The target is Cupin, from Chloroflexota, and the binder is a nanobody, with residues numbered straight along each chain. All structures and binding outcomes here were computed by models, and nothing was measured in the laboratory.

Target sequence: MKPDQQYGPVGSRILFENDLVRVWEISLEPGDHLPLHSHALPYLVVTIEATHVRVVEHDGQTYDPTDAPGDVTFREAGQIHELQNISPSRYVNRLIEIKQPHKREE

Starting binder sequence: QVQLVESGGGLVQAGGSLRLSCAASGRSISDFTIGWFRQAPGKEREFVAAIFWLVNFTYYADSVKGRFTISRDNAKNTVYLQMNSLKPEDTAVYYCAAKSPDNFYTRPKEFDYWGQGTQVTVSS

The two are predicted to dock like this:
Amino acid sequence: MKPDQQYGPVGSRILFENDLVRVWEISLEPGDHLPLHSHALPYLVVTIEATHVRVVEHDGQTYDPTDAPGDVTFREAGQIHELQNISPSRYVNRLIEIKQPHKREE
Amino acid sequence: QVQLVESGGGLVQAGGSLRLSCAASGRSISDFTIGWFRQAPGKEREFVAAIFWLVNFTYYADSVKGRFTISRDNAKNTVYLQMNSLKPEDTAVYYCAAKSPDNFYTRPKEFDYWGQGTQVTVSS
């Protein structure tokens, strides 16, 4: 039996939000995961504490990011994946969703 | 300032079912993330299930997935935990707890308000 697909939050806690951006804390202790989630907005990821993490895409493909503390990565919207901490160390990042609609009157 | 009271615990044979209730007063349950935790003798309190209202997401510990269902009734200001296919290892005191809705962590330290607990005992 396949359950109905539910998507969790894209982070662990909302740190800041306005009309332009939403900033998330992601913090995963060893063995934790951020459940399957869908990115409806483009976003930046700023790595704070790096460790061995695994991204599991909805289609079953996996990859292990190699970001170091201080690295910044931009991603377009559209990914559906889970993030797993497969290491004995904590993982921490900041995920910044970008809300800005196309401006027409400038 | 929310008060939480659990009820519905008891003794049940393995394979049986129980429904726990977490009745809230003082504030609406819609102002919080509500979760269930449990603690067996000599063990640490562990996460069971939560309803994350802001993102319409219901999350379960792996050990209870497919057997337990969390739900809410806003009119009664109550959150429920339906426990099916119970096992002796589900024996514990069950607690409901509340925290800020924008926090999606599941560790006990993240929850600010706690009920007194209700005992669930599953006999083999």
């Amino acid at each position: 039996m396949k359950p109905d697909q539910q998507y969790g939050p894209v982070g662990s806690r909302i740190l800041f939000e306005n009309d332009l951006v939403r900033v998330w804390e992601i913090s995963l202790e060893p063995g934790d995961h951020l459940p399957l989630h869908s990115h409806a907005l483009p976003y930046l990821v700023v790595t704070i504490e790096a460790t061995h993490v695994r991204v599991v895409e909805h289609d079953g493909q996996t990859y292990d990011p190699t970001d170091a503390p201080g690295d910044v990565t931009f991603r377009e919207a559209g990914q559906i994946h889970e993030l797993q901490n497969i290491s004995p160390s904590r993982y921490v990042n900041r995920l910044i969703e970008i809300k800005q609609p196309h401006k027409r009157e400038e | 300032q929310v008060q939480l009271v659990e009820s519905g615990g008891g003794l049940v044979q393995a394979g049986g079912s129980l429904r726990l209730s977490c009745a809230a007063s003082g504030r609406s349950i819609s102002d919080f993330t509500i979760g269930w935790f449990r603690q067996a003798p000599g063990k640490e309190r562990e996460f069971v299930a939560a309803i994350f209202w802001l993102v319409n997401f219901t999350y379960y510990a792996d050990s209870v997935k497919g057997r337990f269902t969390i739900s809410r009734d806003n009119a009664k200001n109550t959150v429920y935990l339906q426990m099916n296919s119970l096992k002796p290892e589900d024996t514990a005191v069950y607690y409901c707890a509340a925290k800020s809705p924008d926090n999606f962590y599941t560790r006990p330290k993240e929850f600010d308000y706690w009920g007194q607990g209700t005992q669930v005992t599953v006999s083999s």

### Step 1: positions 59, 103 and 105

The swaps were Y59->W in CDR2, with N103->D and Y105->F in CDR3. In the starting design, Y59 hydrogen-bonded to the target's H33 and lay against P35. N103 only grazed S12 and R13, while Y105 rested on S12 and S27 and hydrogen-bonded to E25. The predicted outcome for binding was a steep decline, and the starting design stayed the best. The model could no longer place the binder with confidence. Both ring swaps removed a hydroxyl, but the loss cannot be pinned on any one edit.

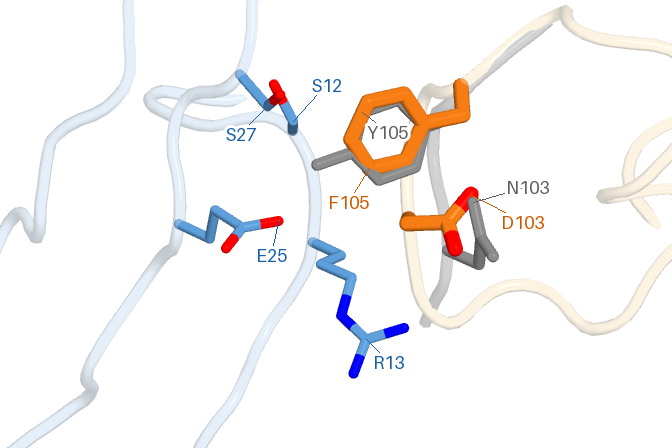
Binder swaps Y105->F and N103->D near target residues S12, R13, E25 and S27, with the old side chains gray, the new ones orange and the target's residues blue. Here and below, any dashes link polar atoms that lie close in one sampled model; the text goes by what most predictions agree on, which may be fewer bonds.

### Step 2: positions 57, 99, 103 and 105

Here F57->Y, K99->R, N103->E and Y105->F went in together. F57, in CDR2, lay across the target's Q6, Y7, G8, P9 and P35. K99 had no steady contact, and N103 and Y105 were placed as before. Within the binder, these swaps greatly decreased its modelled affinity for the target, so the starting design still led. Again no trustworthy pose emerged. The tyrosine would bring a hydroxyl into a largely greasy contact, a possible cost, though the swaps were not separated.

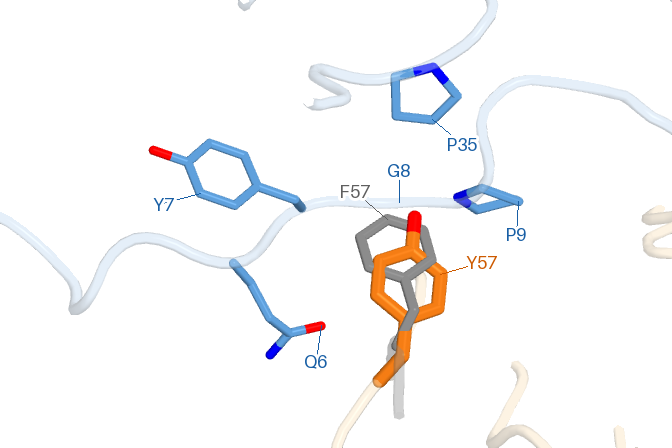
F57->Y laid onto the earlier design's pose, beside target residues Q6, Y7, G8, P9 and P35.

### Step 3: positions 33, 56, 57 and 103

The set was T33->N in CDR1, N56->D and F57->Y in CDR2, and N103->D in CDR3. T33 had no steady contact, N56 brushed Q6, and F57 and N103 held the places already described. Introducing these swaps brought a large predicted decline in binding, and they were dropped. The model gave no reliable placement, so there are no new contacts to judge and the cause remains open.

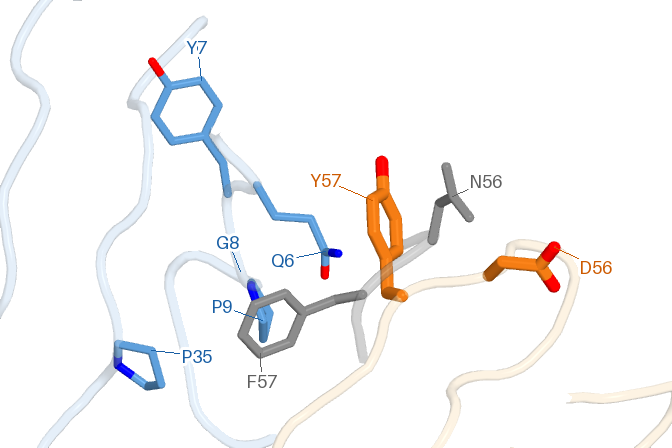
F57->Y and N56->D laid onto the earlier design's pose, beside target residues Q6, Y7, G8, P9 and P35.

### Step 4: positions 33, 102 and 103

T33->N was combined with D102->Y and N103->D. D102, in CDR3, met the target's I14 through a backbone-to-backbone hydrogen bond and side-chain contact. N103 had only its light touch on S12 and R13. As a result of the three swaps, predicted affinity increased, and this became the best design so far. Y102 kept both contacts with I14, N33 still touched nothing steadily, and D103 now formed a salt bridge with R13. An acid facing a basic residue probably helped, although the swaps came as a set.

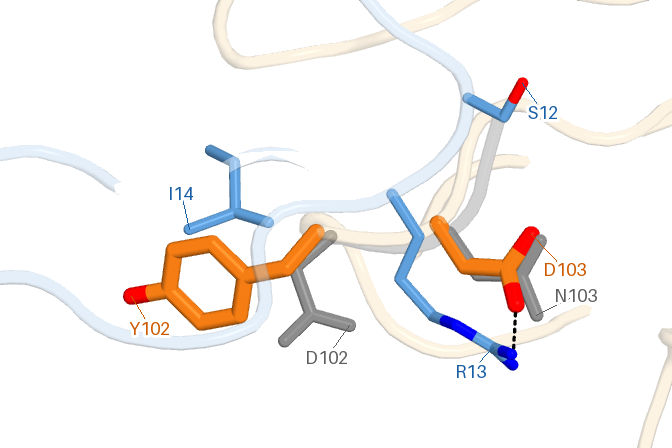
D102->Y and N103->D near target residues S12, R13 and I14.

### Step 5: positions 56, 59 and 107

N56->D and Y59->W in CDR2 joined R107->H in CDR3. N56 grazed Q6, Y59 hydrogen-bonded to H33 and leaned on P35, and R107 made a salt bridge with the target's E29. The predicted outcome for binding was a large decline, so the step 4 design was kept. With no dependable pose, the contacts cannot say which swap did the harm.

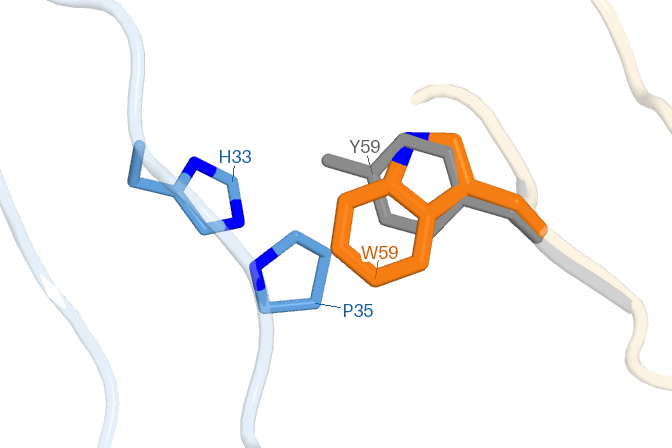
Y59->W laid onto the earlier design's pose, beside target residues H33 and P35.

### Step 6: positions 59, 102, 104 and 105

Four aromatic residues changed: Y59->F, Y102->L, F104->L and Y105->L. F104 sat against the target's P9, S12, I14 and W24, with a backbone-to-backbone hydrogen bond to S12. Y105 now reached S12, R13 and S27 and hydrogen-bonded to E25. Y59 and Y102 were as before. Together, these swaps sharply decreased the binder's modelled affinity, and the step 4 design still led. The pose was lost; removing three rings from CDR3 at once may have stripped away too much flat contact surface.

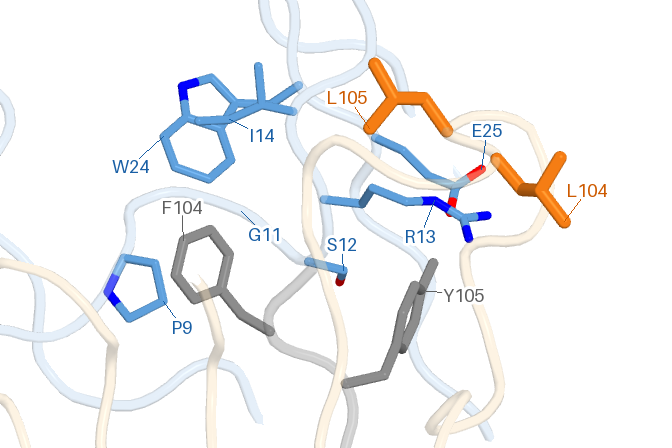
Y105->L and F104->L laid onto the earlier design's pose, beside target residues P9, G11, S12, R13, I14, W24 and E25.

### Step 7: positions 59, 99, 105 and 107

This step tried Y59->W, K99->M, Y105->F and R107->H. Y59 held H33 and P35, Y105 held S12, R13, S27 and E25, R107 paired with E29, and K99 touched nothing steadily. Introducing the set gave a predicted improvement in binding, and it was carried forward. W59 covered P35, and F105 stayed on S12 and R13 without the bond to E25. H107 hydrogen-bonded to D32, while the binder's K109 took up a salt bridge with E29. The target's acidic residues thus still had partners, which may be why losing R107 was tolerated.

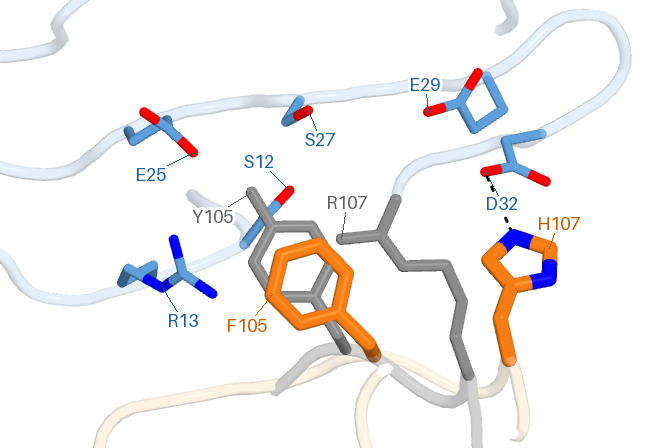
Y105->F and R107->H near target residues S12, R13, E25, S27, E29 and D32.

### Step 8: positions 106 and 111

T106->I and F111->Y both lay in CDR3, and neither original residue had a steady contact with the target. As a result of the pair, predicted affinity increased, making this the best design so far. The new side chains made no steady contact either, so the interface does not explain the gain. An effect on the loop's own shape is possible but unproven.

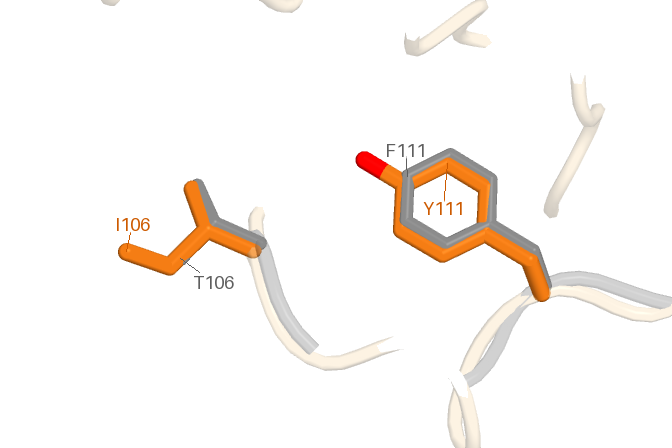
T106->I and F111->Y, with no target residue close enough to be drawn.

### Step 9: positions 55, 103 and 104

V55->W in CDR2 was tried with D103->H and F104->N in CDR3. V55 rested on the target's P9, D103 held its salt bridge with R13, and F104 filled its place among P9, S12, I14 and W24. The predicted outcome for binding was a severe decline, and the step 8 design remained the best. The model found no firm pose. Losing the acid opposite R13 and putting a polar asparagine in a greasy site are both plausible costs.

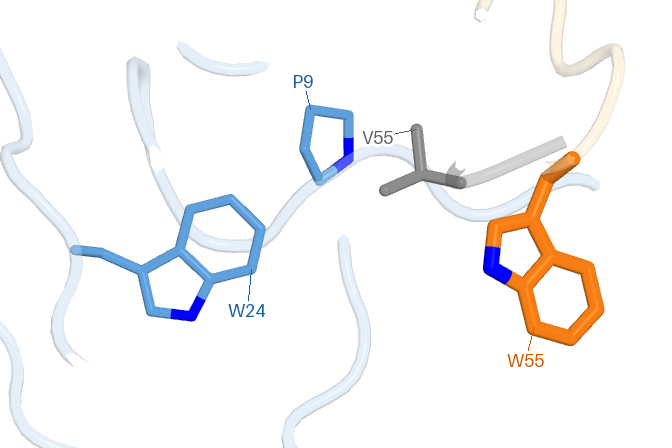
V55->W laid onto the earlier design's pose, beside target residues P9 and W24.

### Step 10: positions 56, 57, 59 and 105

The swaps were N56->D, F57->Y, W59->Y and F105->Y. N56 skimmed Q6, F57 spanned Q6 through P9 and P35, W59 lay on H33 and P35, and F105 sat on S12 and R13. This set decreased the binder's modelled affinity by a wide margin and was not kept. Y57 lost P35, while Y59 and Y105 gained hydrogen bonds to H33 and E25. Those bonds evidently did not compensate in the model, perhaps because the added hydroxyls suited these contacts poorly.

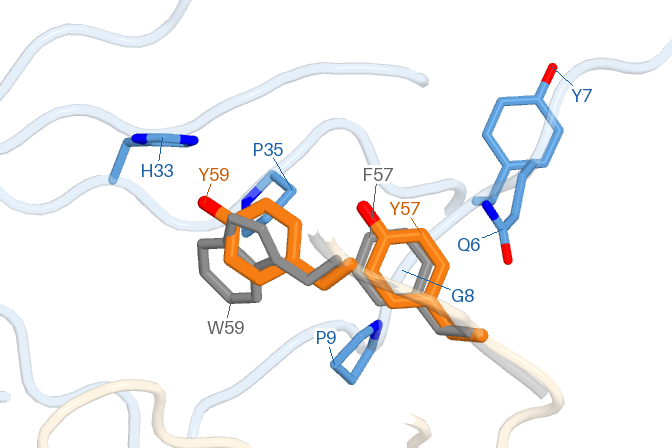
F57->Y and W59->Y near target residues Q6, Y7, G8, P9, H33 and P35.

### Step 11: positions 57, 59, 105 and 109

F57->Y, W59->Q, F105->H and K109->S were made together. The first three replaced the aromatic contacts just described, and K109 had been paired with E29. What followed was a large predicted drop in binding, leaving the step 8 design in front. Q59 only skimmed P35, H105 kept S12 but not R13, and S109 touched nothing steadily. The binder's unchanged E110 also lost its salt bridge with R13. Less ring contact and fewer charge pairs fit the decline.

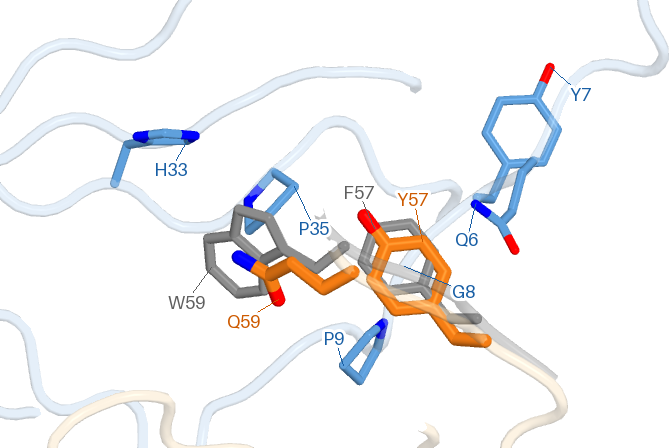
F57->Y and W59->Q near target residues Q6, Y7, G8, P9, H33 and P35.

### Step 12: positions 57, 59, 105 and 107

This set was F57->Y, W59->Y, F105->Y and H107->R. H107 had hydrogen-bonded to D32 and lain against it; the three aromatics held their usual places. As a result, predicted affinity fell heavily, and the swaps were dropped. R107 made a salt bridge with D32 and Y59 regained its bond to H33. However, Y57 lost P35, Y105 lost R13, and E110 again lost its pairing with R13. The new polar contacts apparently did not cover those losses.

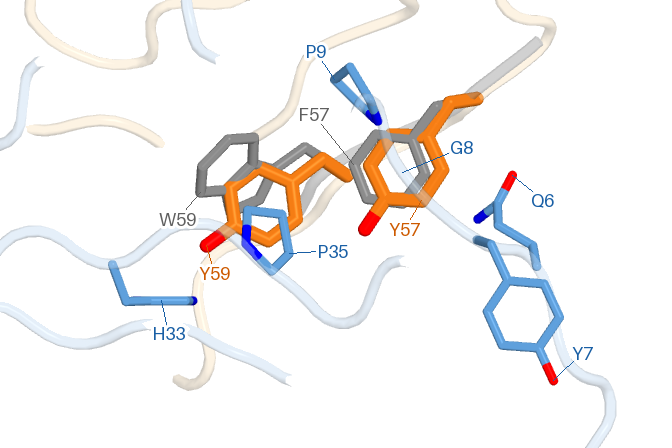
F57->Y and W59->Y near target residues Q6, Y7, G8, P9, H33 and P35.

### Step 13: positions 104 and 105

F104->M and F105->L changed two neighboring rings in CDR3, one seated among P9, S12, I14 and W24, the other on S12 and R13. The predicted outcome for binding was a large decline, and the best design so far was unchanged. M104 kept its backbone bond to S12 and its contacts with P9, I14 and W24, but its side chain left S12. L105 lost R13. Greasiness alone seems not to have been enough; the flat rings probably mattered.

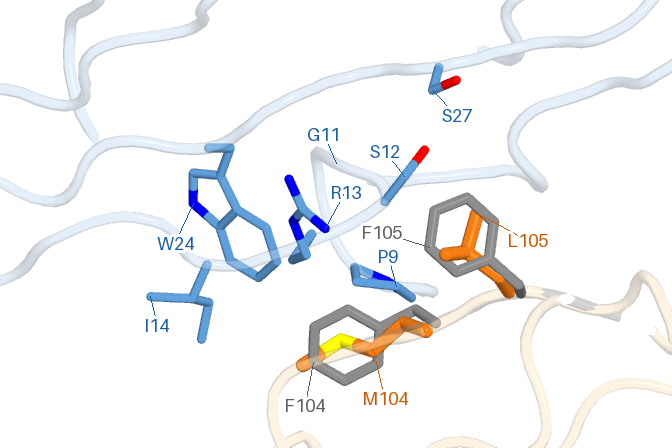
F104->M and F105->L near target residues P9, G11, S12, R13, I14, W24 and S27.

### Step 14: positions 55, 58 and 105

V55->I and T58->V in CDR2 accompanied F105->Y in CDR3. V55 touched P9, T58 hydrogen-bonded to Q6 through both backbone and side chain, and F105 lay on S12 and R13. Within the binder, these swaps decreased its modelled affinity, plainly but less drastically than many others, and they were not kept. I55 still met P9, and Y105 gained a bond to E25. V58 kept only the backbone bond, since valine has no hydroxyl, which may account for part of the loss.

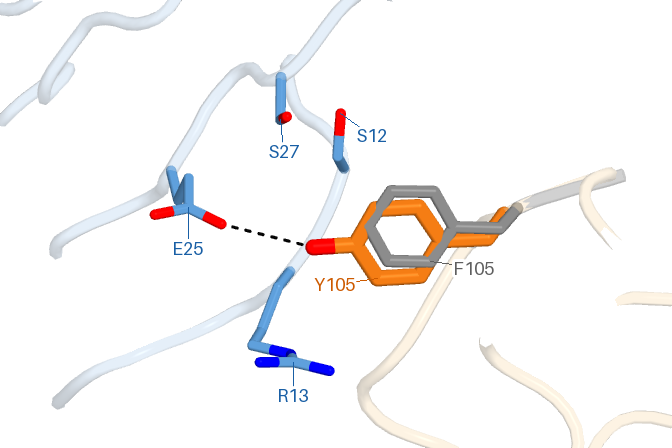
F105->Y near target residues S12, R13, E25 and S27.

### Step 15: positions 103, 105 and 110

D103->E, F105->L and E110->L came next. D103 and E110 both made salt bridges with the target's R13, and F105 rested on R13 and S12. Introducing them caused a large predicted loss of binding, so the step 8 design held its place. E103 preserved its salt bridge, but L105 kept only S12 and L110 had no steady contact. Weaker engagement of R13 is the likeliest reading.

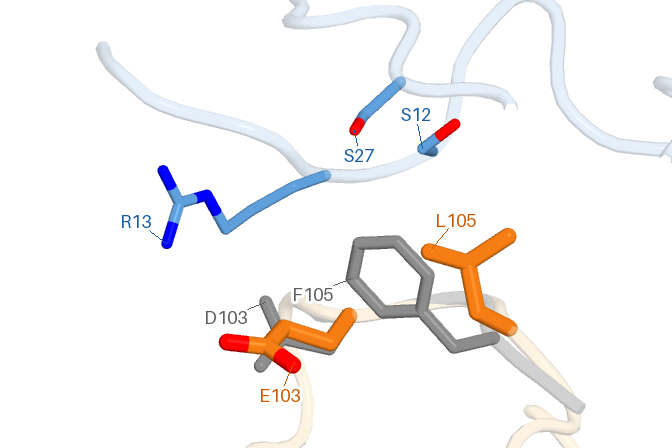
D103->E and F105->L near target residues S12, R13 and S27.

### Step 16: positions 57, 102, 104 and 105

The swaps were F57->W, Y102->V, F104->N and F105->D. They replaced the ring across Q6 to P9 and P35, the one at I14, the one among P9, S12, I14 and W24, and the one on S12 and R13. As a result, predicted affinity dropped steeply, and nothing was carried forward. No credible pose remained. Polar side chains at 104 and 105 probably suited these ring contacts badly, though the effects cannot be separated.

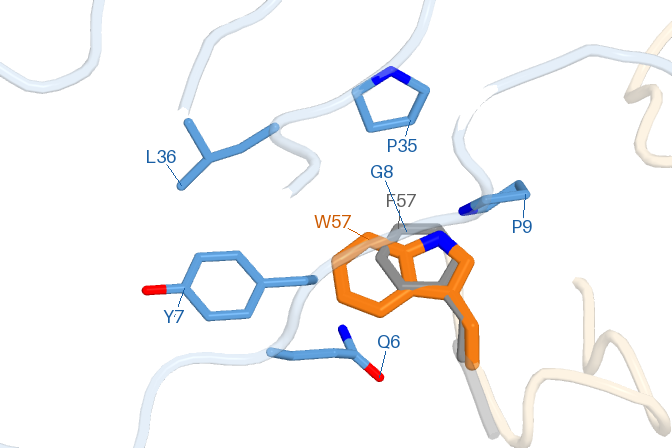
F57->W laid onto the earlier design's pose, beside target residues Q6, Y7, G8, P9, P35 and L36.

### Step 17: positions 56, 57, 102 and 110

N56->D, F57->L, Y102->H and E110->F were tried together. N56 skimmed Q6, F57 spanned its five residues, Y102 held I14, and E110 paired with R13. The predicted outcome for binding was a large decline, and the swaps were rejected. L57 reached only G8 and P9, and F110 lost the salt bridge. H102 kept I14, but T58 lost both bonds to Q6 and V55 moved from P9 to W24. The smaller, ringless leucine may have let CDR2 shift.

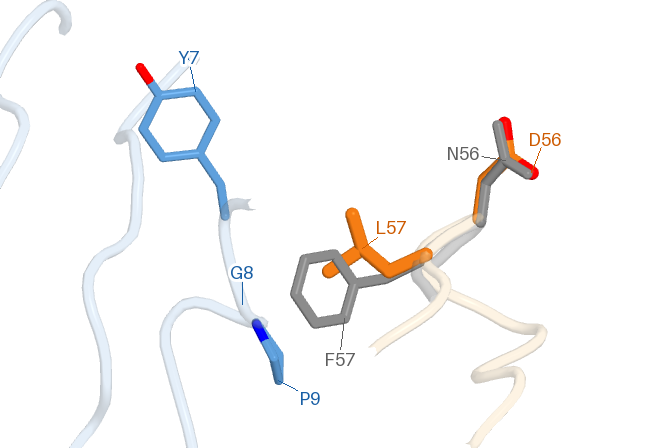
F57->L and N56->D near target residues Y7, G8 and P9, with the old binder laid onto the new pose.

### The best design overall

The step 8 design finished as the best, with predicted binding far better than the start. It carries T33->N, Y59->W, K99->M, D102->Y, N103->D, Y105->F, T106->I, R107->H and F111->Y.

Final binder sequence: QVQLVESGGGLVQAGGSLRLSCAASGRSISDFNIGWFRQAPGKEREFVAAIFWLVNFTWYADSVKGRFTISRDNAKNTVYLQMNSLKPEDTAVYYCAAMSPYDFFIHPKEYDYWGQGTQVTVSS

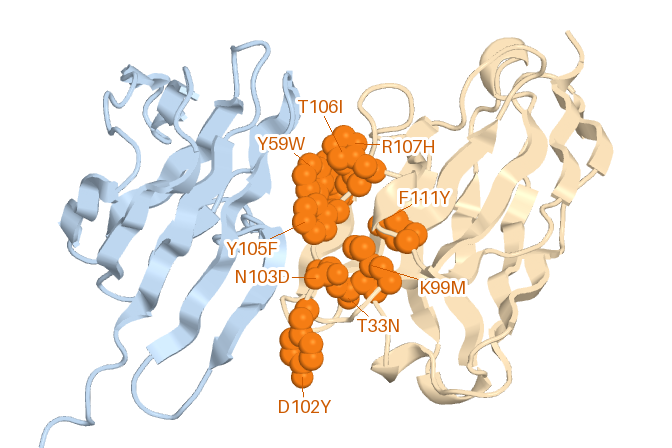
The whole final complex, with the target pale blue, the binder pale orange and the side chains that differ from the start shown as orange spheres.

### What this target wants from a binder

The predictions favor aromatic side chains at the center. F57 spans Q6 to P9 and P35, and F104 sits among P9, S12, I14 and W24; every set that replaced either one lost. W59 on H33 and P35, and F105 on S12 and R13, belong to the best design, yet both swaps also appeared in failed sets, so their value may depend on their partners. Y102 suits I14, though its backbone bond there does not need tyrosine.

Around that core, the predictions favor matched charge: D103 and E110 facing R13, K109 facing E29, and H107 beside D32. At the CDR2 edge, they favor a compact V55 against P9 and a T58 that can bond to Q6 through its side chain as well as its backbone.

What to avoid, on these predictions, is trading the central rings for aliphatic or polar side chains, adding a hydroxyl at 57, or neutralizing the charged residues that face R13 and E29. Most swaps came in groups, so these are patterns to test singly, not settled rules.